Editing a minibinder against the autoproteolytic subunit of DNA polymerase V

The target was the autoproteolytic subunit of translesion error-prone DNA polymerase V from Bacteroidota, or possibly one domain of it.

Target sequence: MNPLIFRRSENSFEFYRFDPHTPLQKIPMYLHTVQAGFPSPAEDYIEVAIDLNKFLVDRPSSTFYVRVKGLSMINAGIMDNALLVIDRSEKPKDGKIVLAVVNGEFTVKTIQKINGETYLMPANEAFKPIKVEPEMQFIVWGVVKYIINEA

Starting design, a 94-residue minibinder: SSRVFYDVLYDVMMFFFDNGFSGVEISVWYDEDGNLSAEVSASREDDDGEPVYVSADVDDEEVREALESDGILDVKLNVNGEDRELPLDLSKRQ

Predicted complex (target, then binder):
């Protein structure tokens, strides 16, 4: 049993902001294309220039980053120490991964809505779902838009 | 309710971001009386390269009292050791 699952982990969380005044840094993203038609396939790669800040952030005023600890979402691609891009303005619909507060603790889970009931689903078989009961403190702080893991 | 408490934490975090702090730490706990308390803290360098440390203390009891009065919460700030206040209008949160 992973001890991070059962104890109140640190009640401290690190949040970061996309800086809207950051100069654009367009970085090439190489695409492979398969050509069809008259000419023989060319080995040309289509290069597009992207700025990751613009790519990752739809609404800078409601977007922030949070560093996560723990393994409860590993099967959703969220590794320990991942950086999440959170948008607070997005509605937390069924199936979304959210940063939420549950009974005083920040947590990252998938929202699942079944027959009018809300569940907070881990993405790890070692963790149990949380049924959201009326007496529970449950507040969505934002929807996870992107997951950034360090290699 | 506890929702407004966490909305206050978000507002303080955004206030620090708006003032040039790129990273913010939020700590939350239950105090001796069972009430929610939090600290929001950050640091950066000013234009002269000198460190600026800020922290804010938020108590859910004070949030509830403000909601029952004029809806203005004076959040306790500390800026490089000097006590200050950040007035927050909670009327949008009711």

Every structure and every effect on binding described here was predicted by computation, and none was measured.

The starting design met the target with its first strand and first helix. Along the strand, binder V24, I26 and V28 made backbone hydrogen bonds with target F15, F13 and N11. From the helix, binder Y6, L9, Y10, M13 and F17 covered a largely hydrophobic surface that included target F15, F64, F106, I139 and W141. Binder D7 and D18 formed salt bridges with target R88 and R17, respectively. Each mutant was made from the baseline, meaning the best design so far, and compared with it.

1. Y6M changed a helix tyrosine that lay against target V101, F106, Q137 and I139. The resulting mutant was predicted to be about as tight a binder as the baseline, which stayed in place. Methionine kept three of those partners and exchanged target Q137 for W141, while a few hydrogen bonds shifted elsewhere. A flexible hydrophobic side chain could apparently stand in for the ring here.

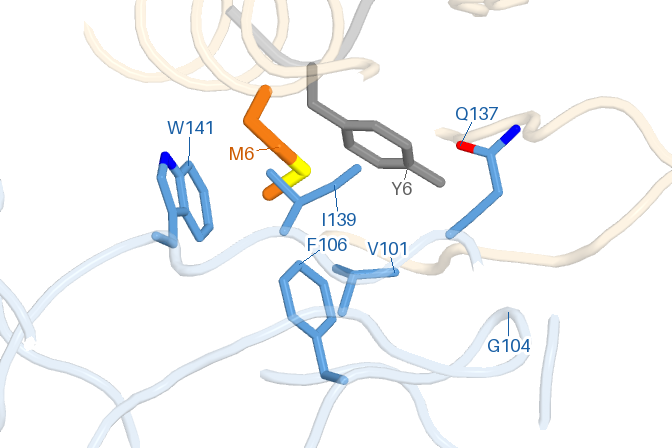
Y6M near target V101, F106, Q137, I139 and W141, with the old side chain gray, the new one orange and target residues blue. Here and below, any dashes link polar atoms that lie close in one sampled model; a bond that most other predictions lack is treated as absent in the text.

2. M13R put a charge on the helix where methionine had touched target F15, F64 and W141. The computed verdict was strongly destabilizing for binding, and the edit was dropped. The mutant could not be placed reliably on the target, so its contacts were unknown. Burying a charge among three aromatic rings probably cost more in lost hydration than arginine could recover.

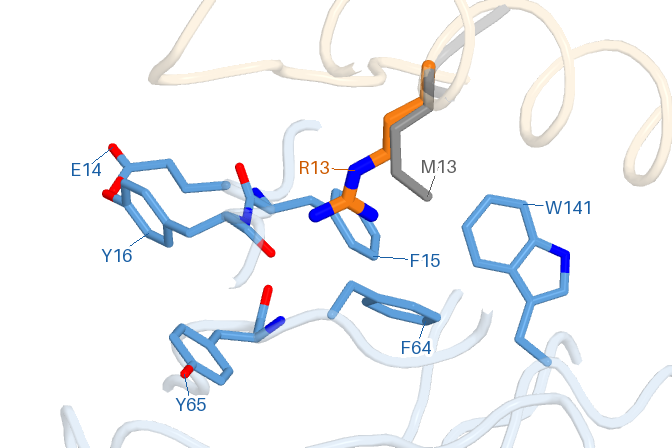
M13R laid onto the baseline's pose, with target F15, F64 and W141.

3. F17D and V24E introduced two acids. In the helix, binder F17 had rested on target F15, Y16 and R17, while in the strand V24 had paired with the backbone of target F15. According to the structural model, the edits greatly decreased binding, and neither was kept. No trustworthy arrangement of the complex emerged. Carboxylates likely made poor replacements for nonpolar groups beside target F15, although the blame could not be divided between them.

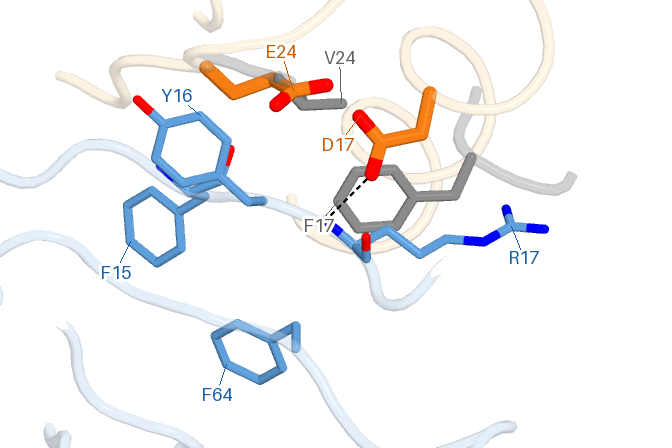
F17D and V24E with target F15, Y16, R17 and F64.

4. D7N neutralized the helix aspartate that bridged to target R88, and S22D changed a loop serine whose backbone bonded to that of target R17. On this prediction, the pair would make binding weaker, so the baseline stood. Binder N7 held target R88 by a hydrogen bond, while binder D22 touched target Y16 and bonded to the R17 backbone without the earlier backbone pairing. Losing that pairing or the salt bridge may have outweighed the gains, but other contacts moved too.

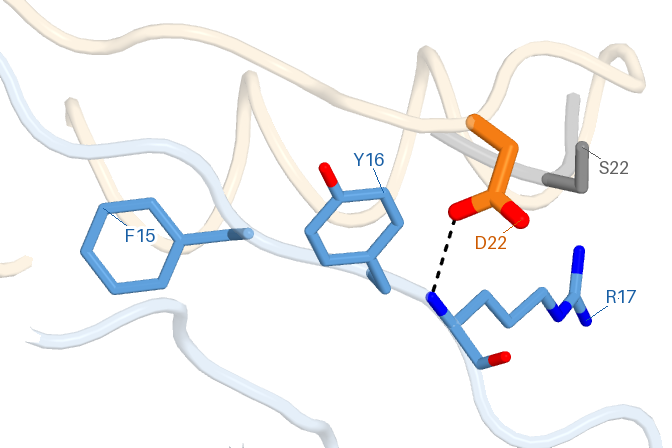
S22D beside target F15, Y16 and R17.

5. R3Q replaced a helix arginine that leaned on target I139. It came with I26Y, at a strand position that paired with target F13 and nestled against target F15 and W141. As a result of these edits, predicted affinity fell sharply, and both were discarded. The mutant's position on the target was too uncertain to interpret. A bulky, hydroxyl-bearing ring may not have fitted the space isoleucine filled, though R3Q could also have contributed.

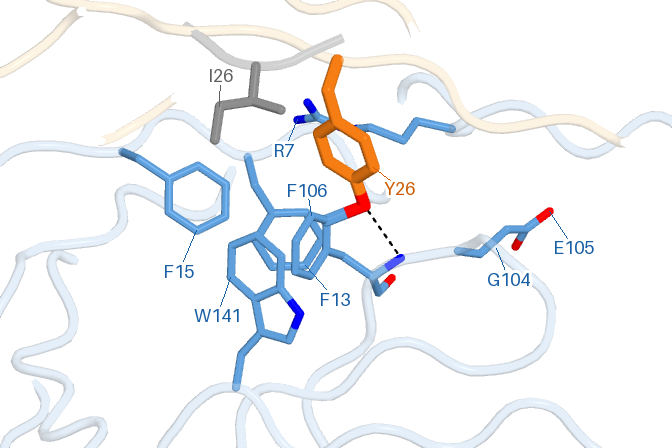
I26Y among target F13, F15, F106 and W141.

6. S2F changed a serine at the start of the helix that touched and hydrogen-bonded to target Q137, and V28T changed a strand valine paired with target N11. Following these edits, the target was expected to be bound better, and this mutant became the baseline. Binder F2 spread across target Q137, F138 and I139. Binder T28 kept the pairing and added a hydrogen bond to the backbone of target G104, while binder Y30 gained contacts with target G104 and Q137. The ring plausibly buried more surface, and threonine offered a hydroxyl while keeping valine's strand-friendly branching, but neither edit was tested alone.

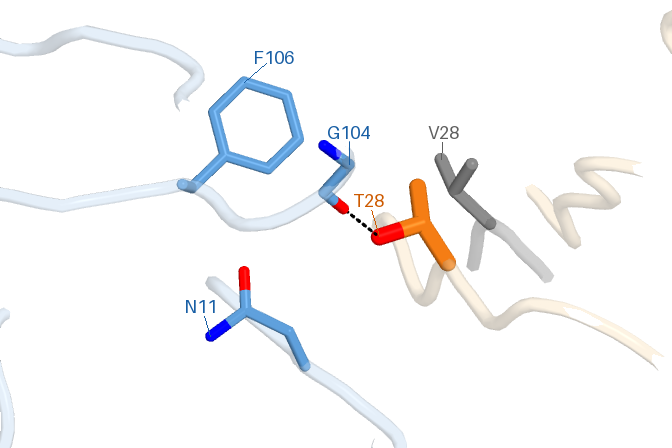
V28T with target N11, G104 and F106.

7. F17S removed the helix ring that covered target F15, Y16 and R17. This mutant was modelled as a far looser binder than the baseline and was set aside. Of those three target residues, serine reached only R17. Since the edit came alone, it suggested that covering target F15 and Y16 with a large side chain was an important part of the interface.

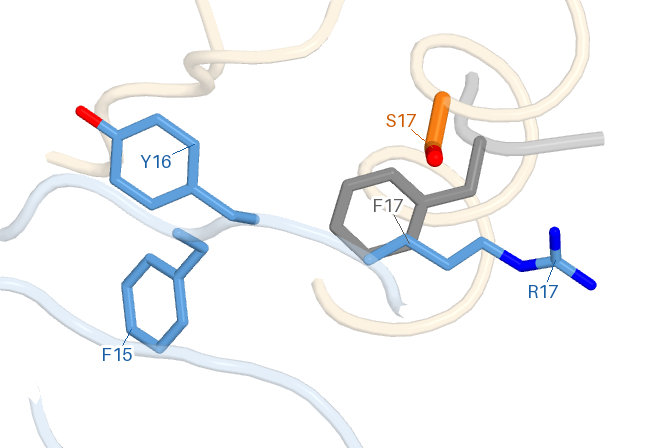
F17S facing target F15, Y16 and R17.

8. D7L replaced a helix aspartate that by now only grazed target R88. Alongside it, Y30A shortened a strand tyrosine that contacted target R8, N103 and G104 and hydrogen-bonded to target Q137. The predicted verdict was destabilizing for binding, and the baseline was retained. Neither new side chain kept a lasting contact with the target. The tyrosine had more to lose, making its removal the likelier cause, although the edits were not separated.

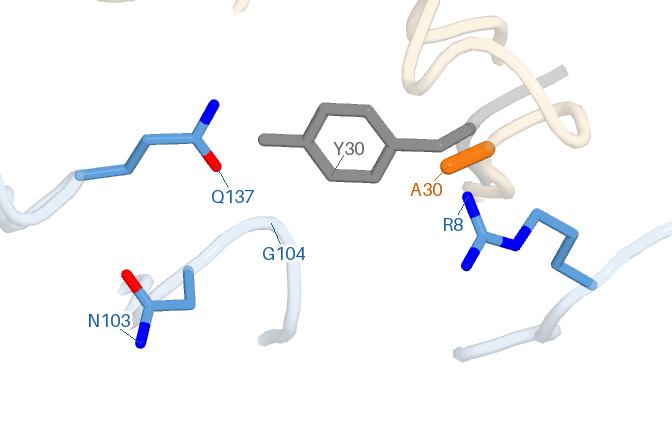
Y30A near target R8, N103, G104 and Q137.

9. E25R reversed the charge of a strand residue that had only brushed target S12, F13 and E14. According to the structural model, the edit increased binding, and it was carried into a new baseline. Arginine lay along target E14 and formed a salt bridge with it. The gain probably came from turning two neighboring acids into an attractive pair across the strands.

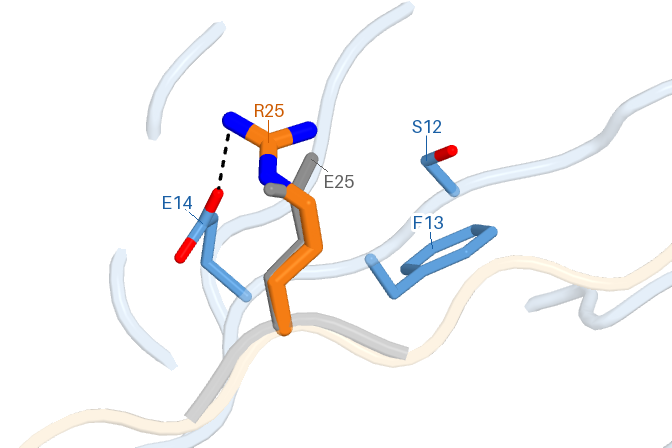
E25R alongside target S12, F13 and E14.

10. L9F enlarged a helix leucine that, in this baseline, made only glancing contact with target W141. On this prediction, the edit would make binding much weaker, so leucine stayed. Phenylalanine hardly engaged target W141 either, and binder Y10 and I26 both lost their packing against it. New contacts appeared at target E10 and G104, but the rigid ring seemed to have disturbed its neighbors' fit around the tryptophan.

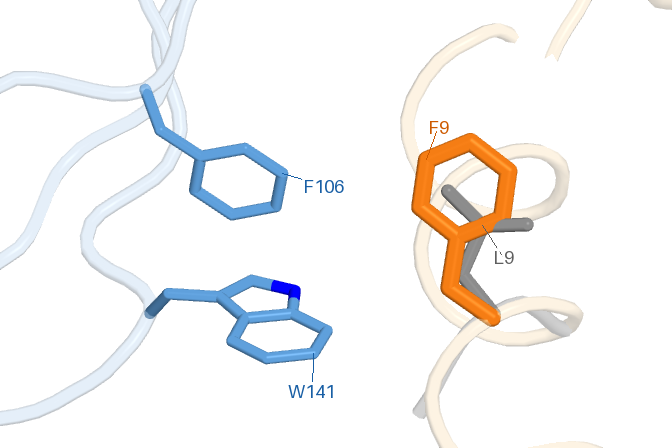
L9F with target F106 and W141.

11. W29Y put a smaller aromatic residue at a strand position that rested on target R7 and E10. As a result of the edit, computed affinity roughly held, and the baseline kept its tryptophan. Tyrosine touched the same partners, suggesting that either ring could cover these long, charged side chains. A new salt bridge between binder E39 and target R7 brought no clear net benefit.

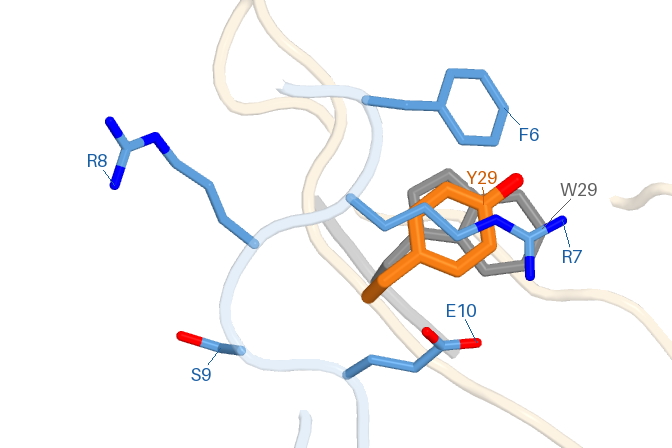
W29Y beside the target stretch from F6 to E10.

12. F17W enlarged the helix ring lying on target F15, Y16 and R17. Y30R replaced the strand tyrosine, which in this baseline touched target R8 and paired with its backbone. Following these edits, the target was predicted to be bound better, and both entered the baseline. Binder W17 kept the old partners and also reached target F64. Binder R30 preserved the backbone pairing and hydrogen-bonded to target Q137, as tyrosine had in an earlier baseline. Broader aromatic coverage, the polar contact or both could have explained the gain.

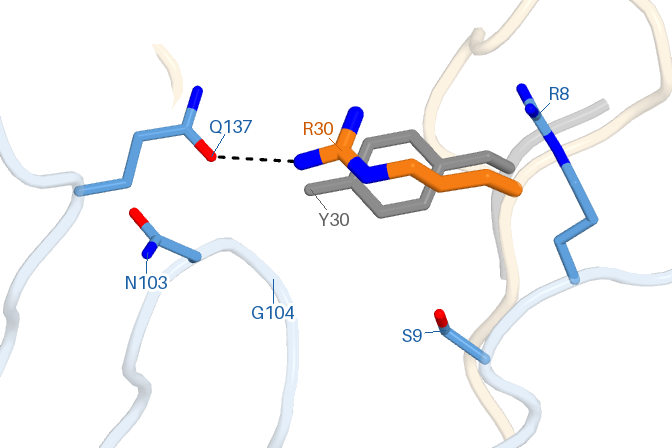
Y30R with target R8, N103, G104 and Q137.

13. F2W enlarged the helix ring on target Q137, F138 and I139, and R30K replaced the strand arginine that bonded to target Q137 and paired with target R8. The resulting mutant was a looser binder in the prediction and was not adopted. Binder W2 found no new partners, while K30 lost both bonds and only skimmed target N103 and Q137. Lysine may have lacked arginine's reach and hydrogen-bonding geometry, but a cost from the larger ring could not be excluded.

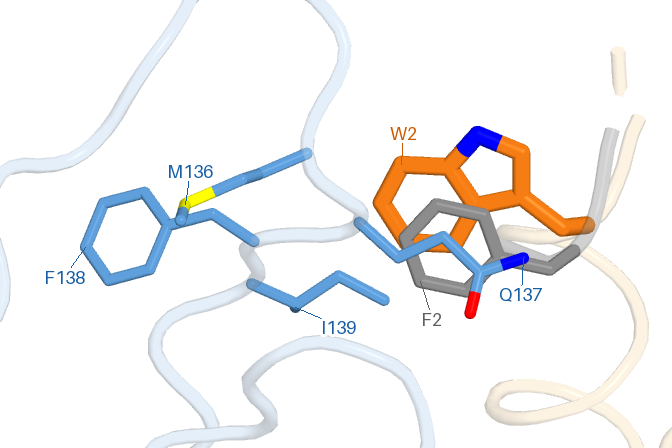
F2W beside target M136, Q137, F138 and I139.

14. W17Q put a polar amide in place of the helix indole that spanned target F15, Y16, R17 and F64. The modelled verdict was strongly destabilizing for binding, and tryptophan was kept. Glutamine held on to target R17 but lost all three aromatic partners. Together with the serine and aspartate mutants, this pointed to a need for a broad, nonpolar face at binder position 17.

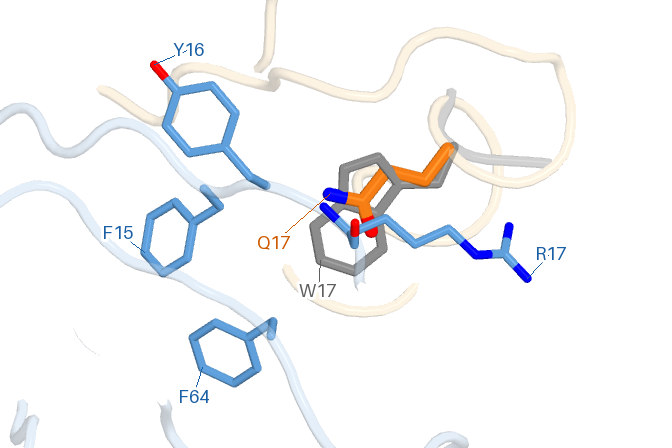
W17Q with target F15, Y16, R17 and F64.

15. T28Q lengthened a strand residue whose only steady contact in this baseline was its backbone pairing with target N11. According to the structural model, the edit decreased binding, so threonine remained. Glutamine added hydrogen bonds with target S9, N11 and G104 and touched target F106. Meanwhile, binder W17 and R30 lost backbone hydrogen bonds, and binder W29 left target E10. The local gains did not explain the result. Giving up a beta-branched residue may have shifted the strand at the expense of other contacts.

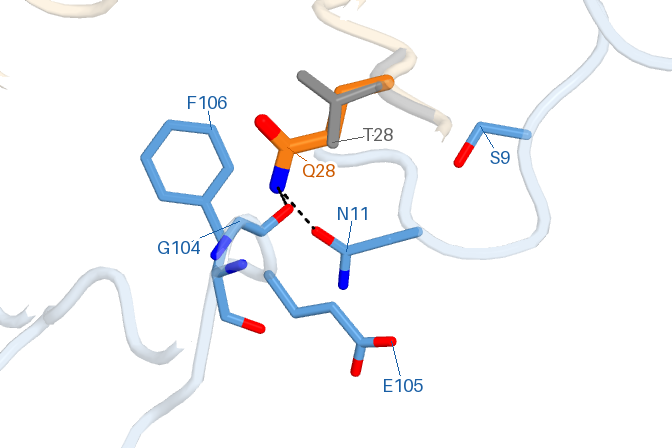
T28Q near target S9, N11, G104 and F106.

The best design overall was mutant 12, which carried S2F, F17W, E25R, V28T and Y30R. It was predicted to bind far better than the starting design, and its interface was modelled with confidence.

Final sequence: SFRVFYDVLYDVMMFFWDNGFSGVRISTWRDEDGNLSAEVSASREDDDGEPVYVSADVDDEEVREALESDGILDVKLNVNGEDRELPLDLSKRQ

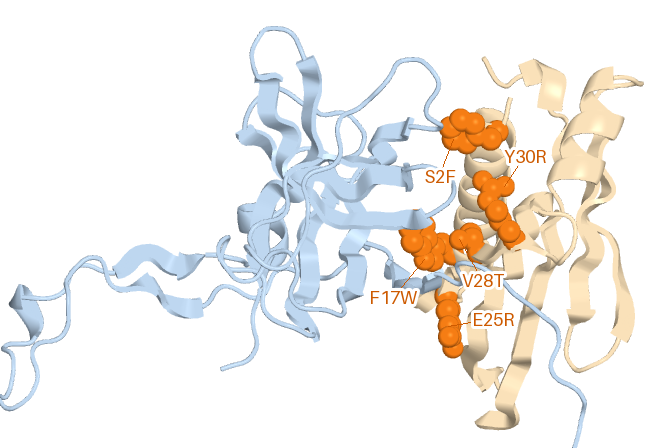
The whole final complex, with the target pale blue, the binder pale orange and side chains that differ from the start as orange spheres.

The predictions favored a binder that paired a strand with the target and covered the adjoining hydrophobic surface with a helix. Backbone bonds from binder positions 22, 24, 26, 28 and 30 ran along target R17, F15, F13, N11 and R8. On the binder strand, the clearest preference was for arginine at 25, opposite target E14. The best design also had beta-branched residues at 26 and 28 and an arginine at 30 that reached target Q137, although positions 26 and 30 were only edited in combination with others. Either tryptophan or tyrosine served at 29.

On the binder helix, the predictions favored a large aromatic residue at 17, methionine over arginine at 13 and leucine over phenylalanine at 9, around target F15, F64 and W141. Binder Y10 shared that surface but was never varied. Position 6 accepted tyrosine or methionine, and phenylalanine at 2 belonged to a favorable pair of edits. The changes to avoid were charged or polar side chains over the target's aromatic patch, extra bulk beside target W141, and new local contacts that came at the cost of backbone pairing.